How does an antibody grip a surface where greasy leucines lie among charged side chains? This site on bacterial citrate lyase acyl carrier protein spans strands, loops and a helix, so a binder must cover nonpolar patches while accommodating both acids and bases. Every structure and binding effect described here is inferred by computation, not observed.

The target sequence is MEILNNAIAGTLESSDAQVQVFPQKGELNIHVESSVMNQYGRQIKLTAENTLKQLGVTEGKLIIIDKGALECTLKARIECAVFRSCGQSETNIPWEVL

The starting antibody Fv is VH: QVQLQETGGGLVQPGASMKLSCKASGFSISEYDIYWVRQRPGQGLEWVAWIFYGGDGTDYNDKVKGRATITRDTSSNTAYLQMSSLTSEDTAVYYCARLLVTNDYWGQGTTVTVSS VL: DIVLTQTPLTLPVSPGQRATISCRASQSSDGYYSGFVQWYQQKPGQPPKLLVYWTERLGSGVPARFSGSGSGTDFTLTIHPVEPEDFATYFCQQEDDTPLTFGGGTKLEIK

Co-folded model of the target and the binder:
Amino acid sequence: MEILNNAIAGTLESSDAQVQVFPQKGELNIHVESSVMNQYGRQIKLTAENTLKQLGVTEGKLIIIDKGALECTLKARIECAVFRSCGQSETNIPWEVL
Amino acid sequence: QVQLQETGGGLVQPGASMKLSCKASGFSISEYDIYWVRQRPGQGLEWVAWIFYGGDGTDYNDKVKGRATITRDTSSNTAYLQMSSLTSEDTAVYYCARLLVTNDYWGQGTTVTVSS
Amino acid sequence: DIVLTQTPLTLPVSPGQRATISCRASQSSDGYYSGFVQWYQQKPGQPPKLLVYWTERLGSGVPARFSGSGSGTDFTLTIHPVEPEDFATYFCQQEDDTPLTFGGGTKLEIK
């Protein structure tokens, strides 16, 4: 899948994460903001990378604002933001990937 | 255009301290994580330290934890590695790097030799 | 820590031949390893350079004679045909679990 448009998923509420995605050529850059960066920052980034690999996303910028999300919640927010960012996501959502 | 340049290597005595610098150009260190990776003579690569793009997240290899500090100065676009209580096992070429999963940029390295 | 064990330590080949380099990952301390490695090339006096990420994807500008494969804990870098500029040391690397670790390296030498 490719990030073709700006998109957002999730909220800034407790136990959630907000994920913003932006088109960016030539690299895949993941920014993480969390009140517990030293404890969980690398794990949050790793979860995001593994999710993007499963979606086949190799280019773009993500901004993740974590408010204590579970790993499964974070994965779902990334998937949703990526699907919303695709030019064909409204008609061609691959349910087997979800 | 993206470049990283390490300085501050040289000969140091066992038990001394060092401070290495990594000057970045062609990008802002406020936008990318910075890594320090070292290579002992004739050996493989070993991660040393890492700093998040935001500046408040750091992590260290257990071999240097407690005696290493990674910092940065965004106004000079420079990252630093400070280490104390050096031993001969710290003798290596020290690289700074901008590592994304999909691409990488490395400095040319600076050599630290710990010898009495 | 995830330990990456590379074999062989030294691989003599002639230009035009196939080179195959292996990397085996240990189990992580929490009992899980997600199964991705990167491959780096390093020439004498130079920093490392990314060749392969996510086990099998080529880095930007990397020639198609390089390929990565693997699953689970077993990974392979293949170079075919070997060109004169490919004589270097190759490292596998993982960041699926903390800390980030590298393999011990495989030196590709002219036969």

Numbering runs sequentially along each chain, not by an antibody scheme. Each trial modifies the running best, initially the starting design, and is compared with it.

Trial 1. What does heavy-chain Tyr53Val do? This CDR-H2 tyrosine lies against target His31 and Val32 and hydrogen-bonds to the Val32 backbone.

Prediction: The ranking holds about level, and the swap is not kept. Valine retains only the His31 contact, suggesting that the ring and its hydrogen bond are dispensable.

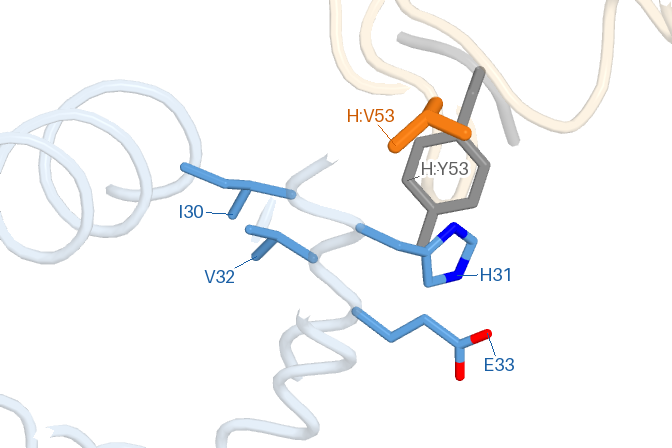
Heavy-chain Tyr53Val beside target Ile30, His31, Val32 and Glu33, with the old side chain gray, the new one orange and target residues blue. In every panel, a dashed line is a polar contact in that particular model; some don't hold up in repeat predictions, and the text doesn't count them.

Trial 2. How does heavy-chain Tyr32Gln + Arg98His fare? Tyr32, in CDR-H1, rests on target Glu27 and Asn29 and hydrogen-bonds to Glu27. Arg98, in CDR-H3, forms a salt bridge with the same glutamate.

Prediction: Predicted affinity falls sharply, and no reliable binding arrangement emerges. Glutamine lacks the ring and histidine is mostly uncharged, so Glu27 may lose both partners.

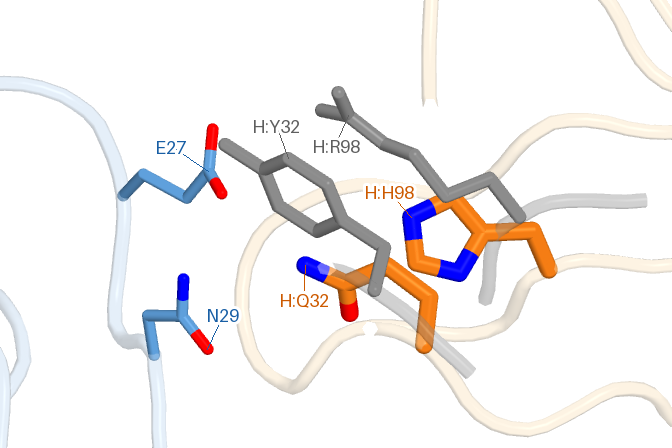
Heavy-chain Tyr32Gln + Arg98His near target Glu27 and Asn29.

Trial 3. What about heavy-chain Tyr32Trp + Gly57Asn? Tyr32 covers target Glu27 and Asn29, while Gly57, in CDR-H2, grazes target Asn38.

Prediction: The pair ranks far lower, and the model cannot place it confidently. Tryptophan is bulkier and has no hydroxyl, but replacing a flexible glycine could also be responsible.

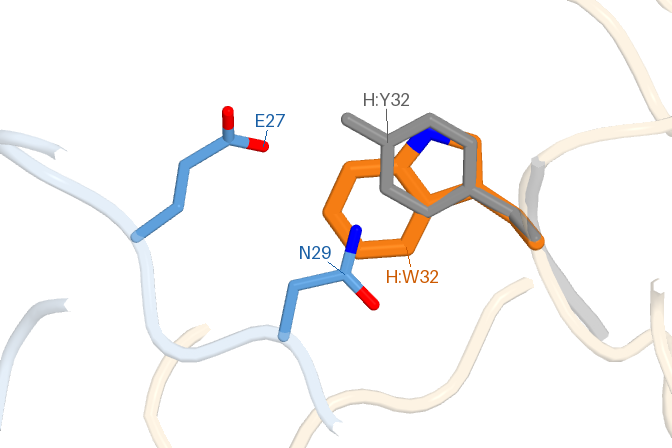
Heavy-chain Tyr32Trp near target Glu27 and Asn29.

Trial 4. What follows from heavy-chain Tyr32Lys + Trp50Tyr? Tyr32 hydrogen-bonds to target Glu27, and Trp50, in CDR-H2, leans on target Arg42.

Prediction: Binding is less likely, by the model. Lys32 hydrogen-bonds to Asn29 instead of pairing with Glu27, Tyr50 hardly reaches Arg42, and heavy-chain Glu31 loses its backbone bond to target His31. Reduced packing at either position could explain the drop.

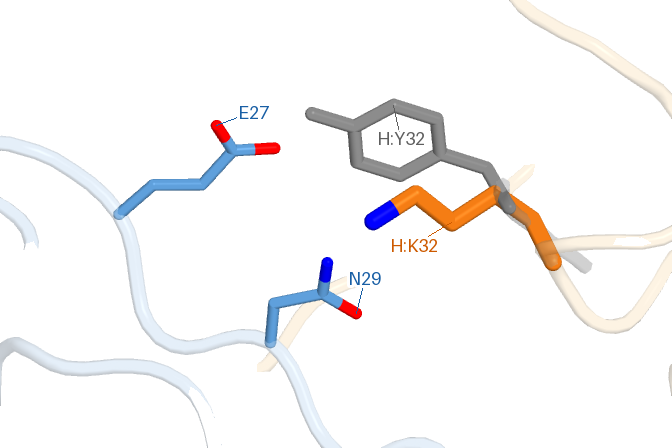
Heavy-chain Tyr32Lys near target Glu27 and Asn29.

Trial 5. Where does heavy-chain Tyr32Leu + light-chain Leu100Ile rank? Tyr32 packs against target Glu27 and Asn29, while Leu100, in CDR-L3, just brushes target Arg42.

Prediction: It ranks lower. Ile100 stays marginal, while Leu32 gives up Glu27 and only skims Asn29. A purely greasy side chain probably suits this polar patch poorly, though neither swap is tested alone.

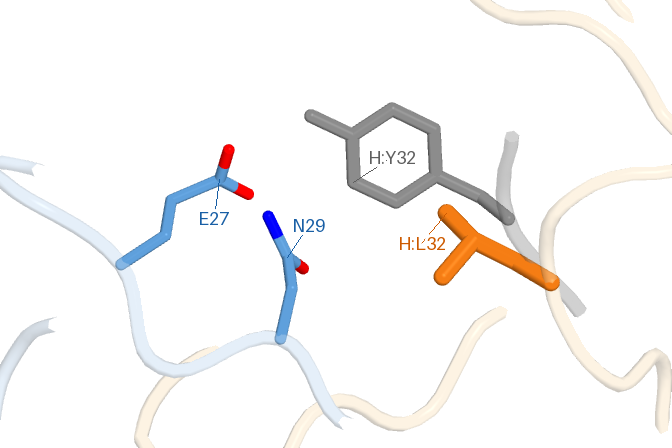
Heavy-chain Tyr32Leu near target Glu27 and Asn29.

Trial 6. What happens with heavy-chain Asn103Ser + light-chain Glu56Asp? Asn103, in CDR-H3, hydrogen-bonds to the backbone of target Gly26. Glu56, in CDR-L2, has no lasting contact.

Prediction: Predicted affinity rises, and both swaps enter the running best. Ser103 loses the hydrogen bond, but Asp56 forms a salt bridge with target Lys53. The antibody shifts, bringing heavy-chain Thr102 onto target Leu28 and breaking the bridge from heavy-chain Asp33 to target Lys45. The shorter acid may meet Lys53 better, although either swap could drive the shift.

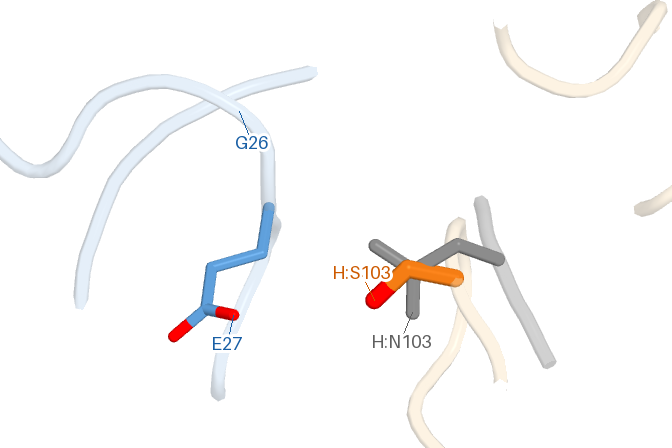
Heavy-chain Asn103Ser near target Gly26 and Glu27.

Trial 7. How does heavy-chain Glu31Gln + light-chain Thr98Lys compare? Glu31, in CDR-H1, makes a backbone hydrogen bond to target His31. Thr98, in CDR-L3, touches nothing consistently.

Prediction: The pair is inferior by the score. The antibody docks differently, with Gln31 making a backbone bond to target Gln24 and Lys98 pairing with target Glu33. The new salt bridge apparently does not compensate for the rearrangement.

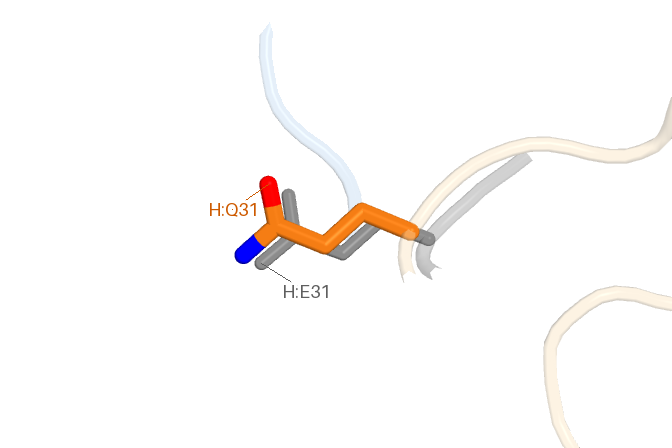
Heavy-chain Glu31Gln, with the old binder laid onto the new pose and no target residue close enough to draw.

Trial 8. What comes of heavy-chain Arg98Ala + light-chain Arg57Asn? Arg98 pairs with target Glu27. Arg57, in CDR-L2, lies against target Lys53 despite their like charges.

Prediction: The swaps are predicted to diminish binding greatly, leaving no dependable pose. Any relief from repulsion may be outweighed by losing the Glu27 bridge or the packing on Lys53.

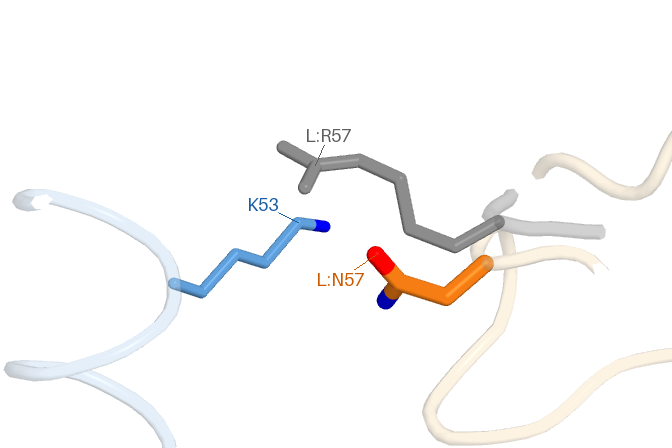
Light-chain Arg57Asn near target Lys53, with the variant laid onto the earlier design's pose.

Trial 9. What is the effect of light-chain Asp56Gly? The aspartate forms a salt bridge with target Lys53.

Prediction: Predicted affinity falls. Glycine makes no stable contact, and light-chain Trp54 and Arg57 also lose interactions with Lys53. Regaining the heavy-chain Asp33 bridge to target Lys45 does not compensate. This lone swap supports a real role for Asp56 in the model.

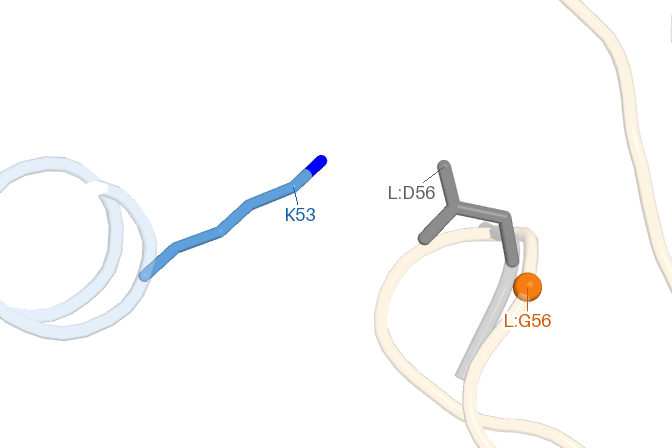
Light-chain Asp56Gly near target Lys53.

Trial 10. How does heavy-chain Tyr32Lys + light-chain Tyr53Ser perform? Tyr32 now hydrogen-bonds to target Gln24 as well as Glu27. Tyr53, a framework residue, grazes target Thr58.

Prediction: The variant is far less likely to bind, by the model, and its placement is uncertain. Every Tyr32 replacement has accompanied a decline, which suggests that ring and hydroxyl both matter, though a second swap is always present.

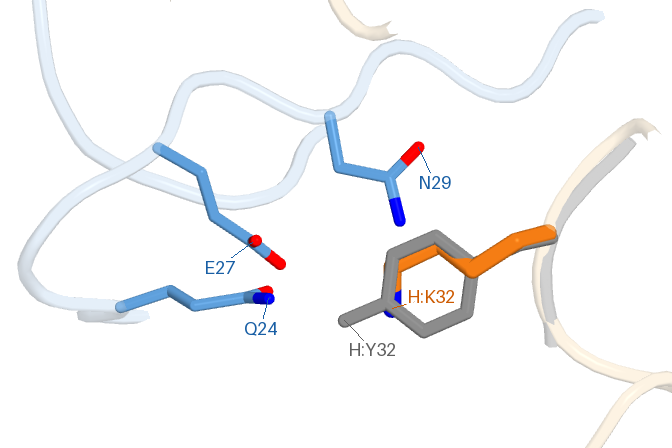
Heavy-chain Tyr32Lys near target Gln24, Glu27 and Asn29, with the variant laid onto the earlier design's pose.

Trial 11. What does heavy-chain Phe52Trp + light-chain Trp54Lys bring? Phe52, in CDR-H2, scarcely meets target Glu33. Trp54, in CDR-L2, packs against target Leu28, Glu49, Leu52 and Lys53, with a hydrogen bond to Glu49 and a backbone bond to Lys53.

Prediction: It ranks much lower, without a credible docking. Lysine probably cannot replace a broad ring over the leucines, and added bulk at heavy-chain position 52 may also hurt.

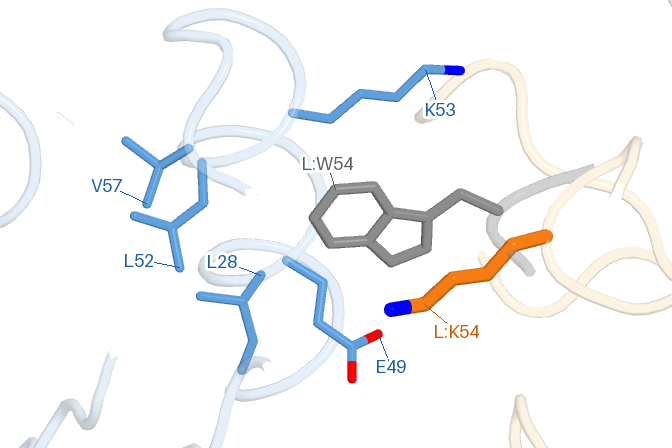
Light-chain Trp54Lys near target Leu28, Glu49, Leu52, Lys53 and Val57.

Trial 12. What about heavy-chain Arg98Ser + light-chain Ser34Thr? Arg98 bridges to target Glu27, and Ser34, in CDR-L1, lightly touches target Leu46.

Prediction: Predicted affinity falls steeply, and the model settles on no trustworthy complex. All the Arg98 replacements share this result, pointing to the salt bridge, although none is made alone.

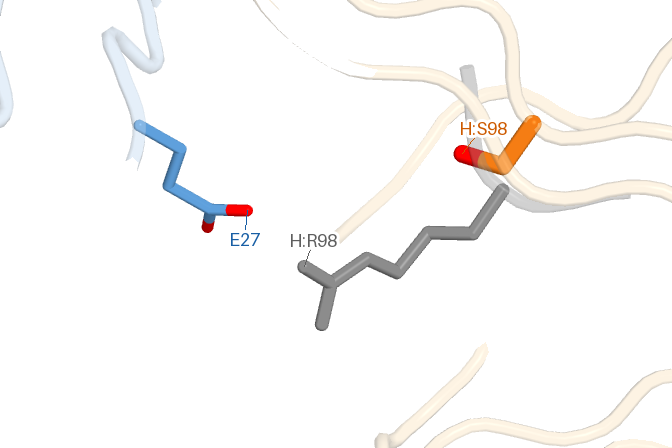
Heavy-chain Arg98Ser near target Glu27.

Trial 13. Where does heavy-chain Gly54Asn + light-chain Ser34Gly land? Gly54, in CDR-H2, has no persistent contact, and Ser34 skims target Leu46.

Prediction: The pair is superior by the score and becomes the running best. Neither position gains a contact. Heavy-chain Glu31 adds a backbone bond to target Asn29, while light-chain Asp97 loses a salt bridge to target Arg42. These changes do not clearly explain the gain.

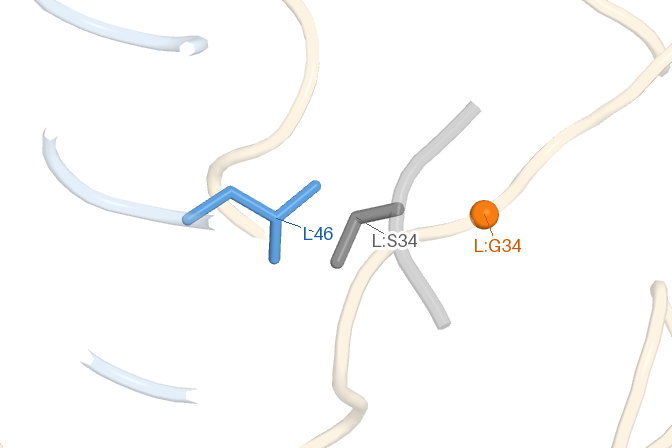
Light-chain Ser34Gly near target Leu46.

Trial 14. What does heavy-chain Tyr53Asp + Leu100Ser change? Tyr53 rests on target His31 and hydrogen-bonds to target Glu33. Leu100, in CDR-H3, lies against target Glu27 and Asn29.

Prediction: Predicted affinity is essentially unchanged, and neither swap is kept. Asp53 loses contact, while Ser100 and heavy-chain Ser103 hydrogen-bond to Glu27. New polar bonds may offset the lost packing.

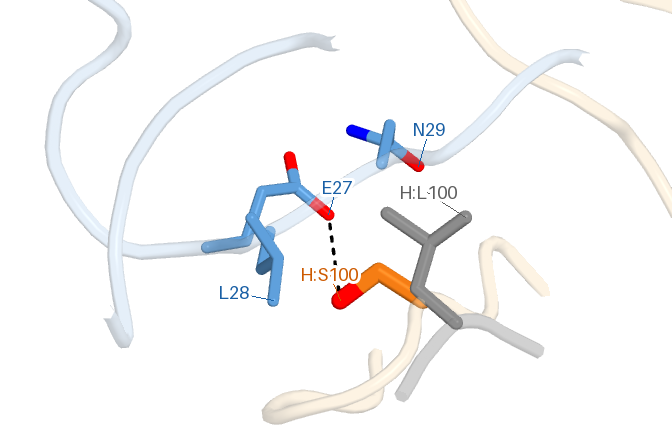
Heavy-chain Leu100Ser near target Glu27, Leu28 and Asn29.

Trial 15. How does light-chain Trp54Glu fare? The tryptophan spans target Leu28, Glu49, Leu52 and Lys53.

Prediction: This swap is predicted to diminish binding severely. Glutamate keeps only the Lys53 contacts, the antibody shifts, and light-chain Phe36 leaves target Leu46 and Glu49. Together with the lysine variant, this suggests that the patch needs a large nonpolar surface that neither charge supplies.

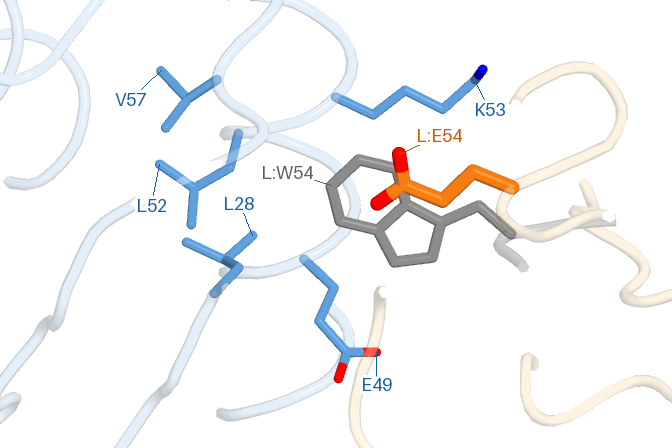
Light-chain Trp54Glu near target Leu28, Glu49, Leu52, Lys53 and Val57.

Trial 16. What follows from heavy-chain Tyr53Phe + Thr102Pro? Tyr53 contacts target His31 and Glu33, and Thr102, in CDR-H3, sits against target Leu28.

Prediction: The variant is far inferior by the score. The pose shifts, with Phe53 on target His31 and Val32 and Pro102 off Leu28. Because position 53 tolerates other changes, the rigid proline is the likelier cause, perhaps by reshaping the loop.

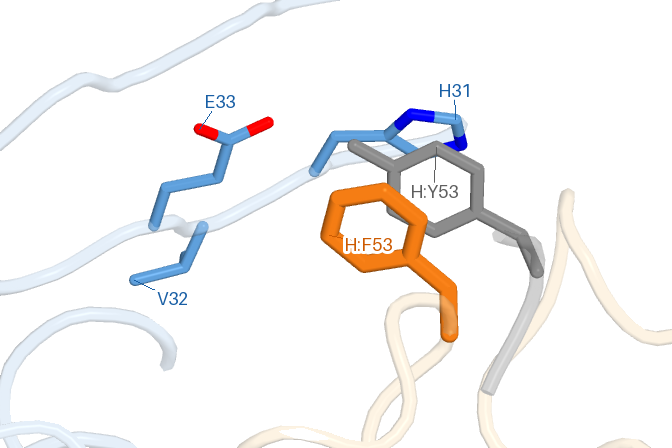
Heavy-chain Tyr53Phe near target His31, Val32 and Glu33.

Trial 17. What does heavy-chain Phe52Leu do? The phenylalanine now only brushes target Val32.

Prediction: The swap is predicted to boost binding and joins the running best. Leucine makes no sustained target contact, so the contacts offer no explanation. A smaller side chain may simply fit the loop better.

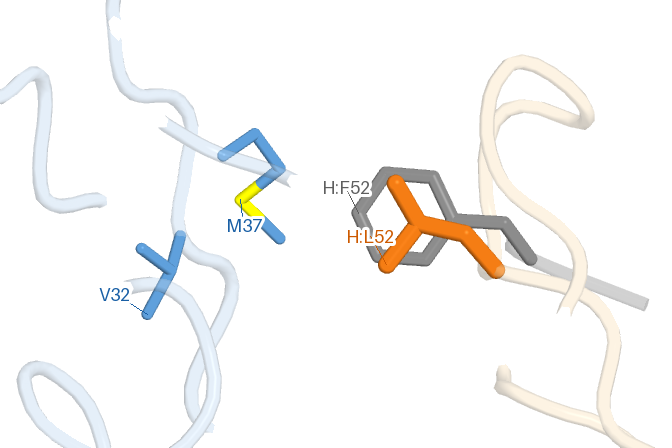
Heavy-chain Phe52Leu near target Val32 and Met37.

Trial 18. How does light-chain Phe36Tyr + Leu100Gln compare? Phe36, in CDR-L1, lies along the target helix at Leu46, Glu49, Asn50 and Lys53. Leu100 has no regular contact.

Prediction: The pair ranks far lower. Tyr36 keeps only Asn50 and Lys53, Gln100 grazes target Arg42, and light-chain Trp54 loses its bond to Glu49. The added hydroxyl may unseat the ring, though the glutamine could contribute.

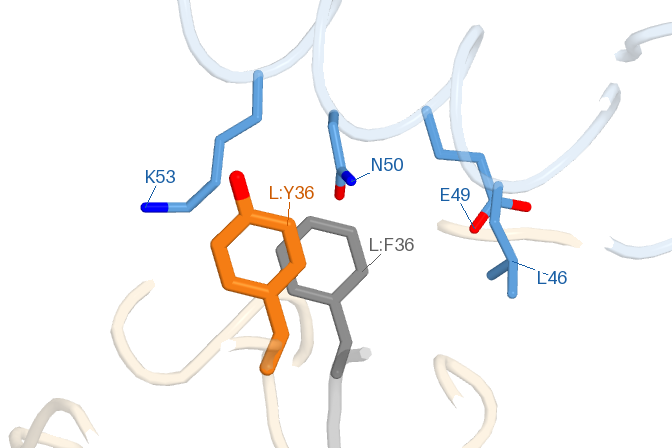
Light-chain Phe36Tyr near target Leu46, Glu49, Asn50 and Lys53.

The overall best comes from trial 17 and carries heavy-chain Phe52Leu + Gly54Asn + Asn103Ser and light-chain Ser34Gly + Glu56Asp. It ranks far higher than the start, with a confidently modelled interface.

Its sequence is VH: QVQLQETGGGLVQPGASMKLSCKASGFSISEYDIYWVRQRPGQGLEWVAWILYNGDGTDYNDKVKGRATITRDTSSNTAYLQMSSLTSEDTAVYYCARLLVTSDYWGQGTTVTVSS VL: DIVLTQTPLTLPVSPGQRATISCRASQSSDGYYGGFVQWYQQKPGQPPKLLVYWTDRLGSGVPARFSGSGSGTDFTLTIHPVEPEDFATYFCQQEDDTPLTFGGGTKLEIK

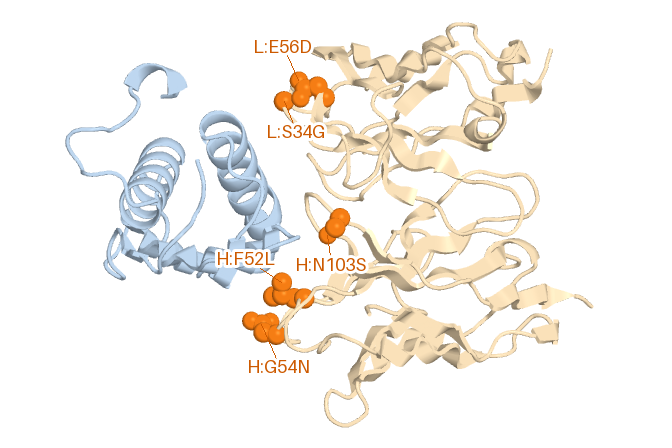
The whole final complex, with the target pale blue, the binder pale orange and side chains that differ from the start as orange spheres.

What does this target want? On its helix and nearby Leu28, the predictions favor light-chain Trp54 over the leucines and light-chain Asp56 paired with target Lys53, both supported by single swaps. Paired swaps suggest keeping light-chain Phe36 along the helix, heavy-chain Thr102 on target Leu28, and heavy-chain Tyr32 and Arg98 to give target Glu27 a hydrogen-bonding ring and a positive partner. Heavy-chain position 53 appears tolerant, and position 52 does better with leucine than phenylalanine. The predictions argue against a charge at light-chain position 54 and, less firmly, against proline at heavy-chain 102, a hydroxyl on light-chain Phe36, or a new salt bridge that comes at the cost of the established pose.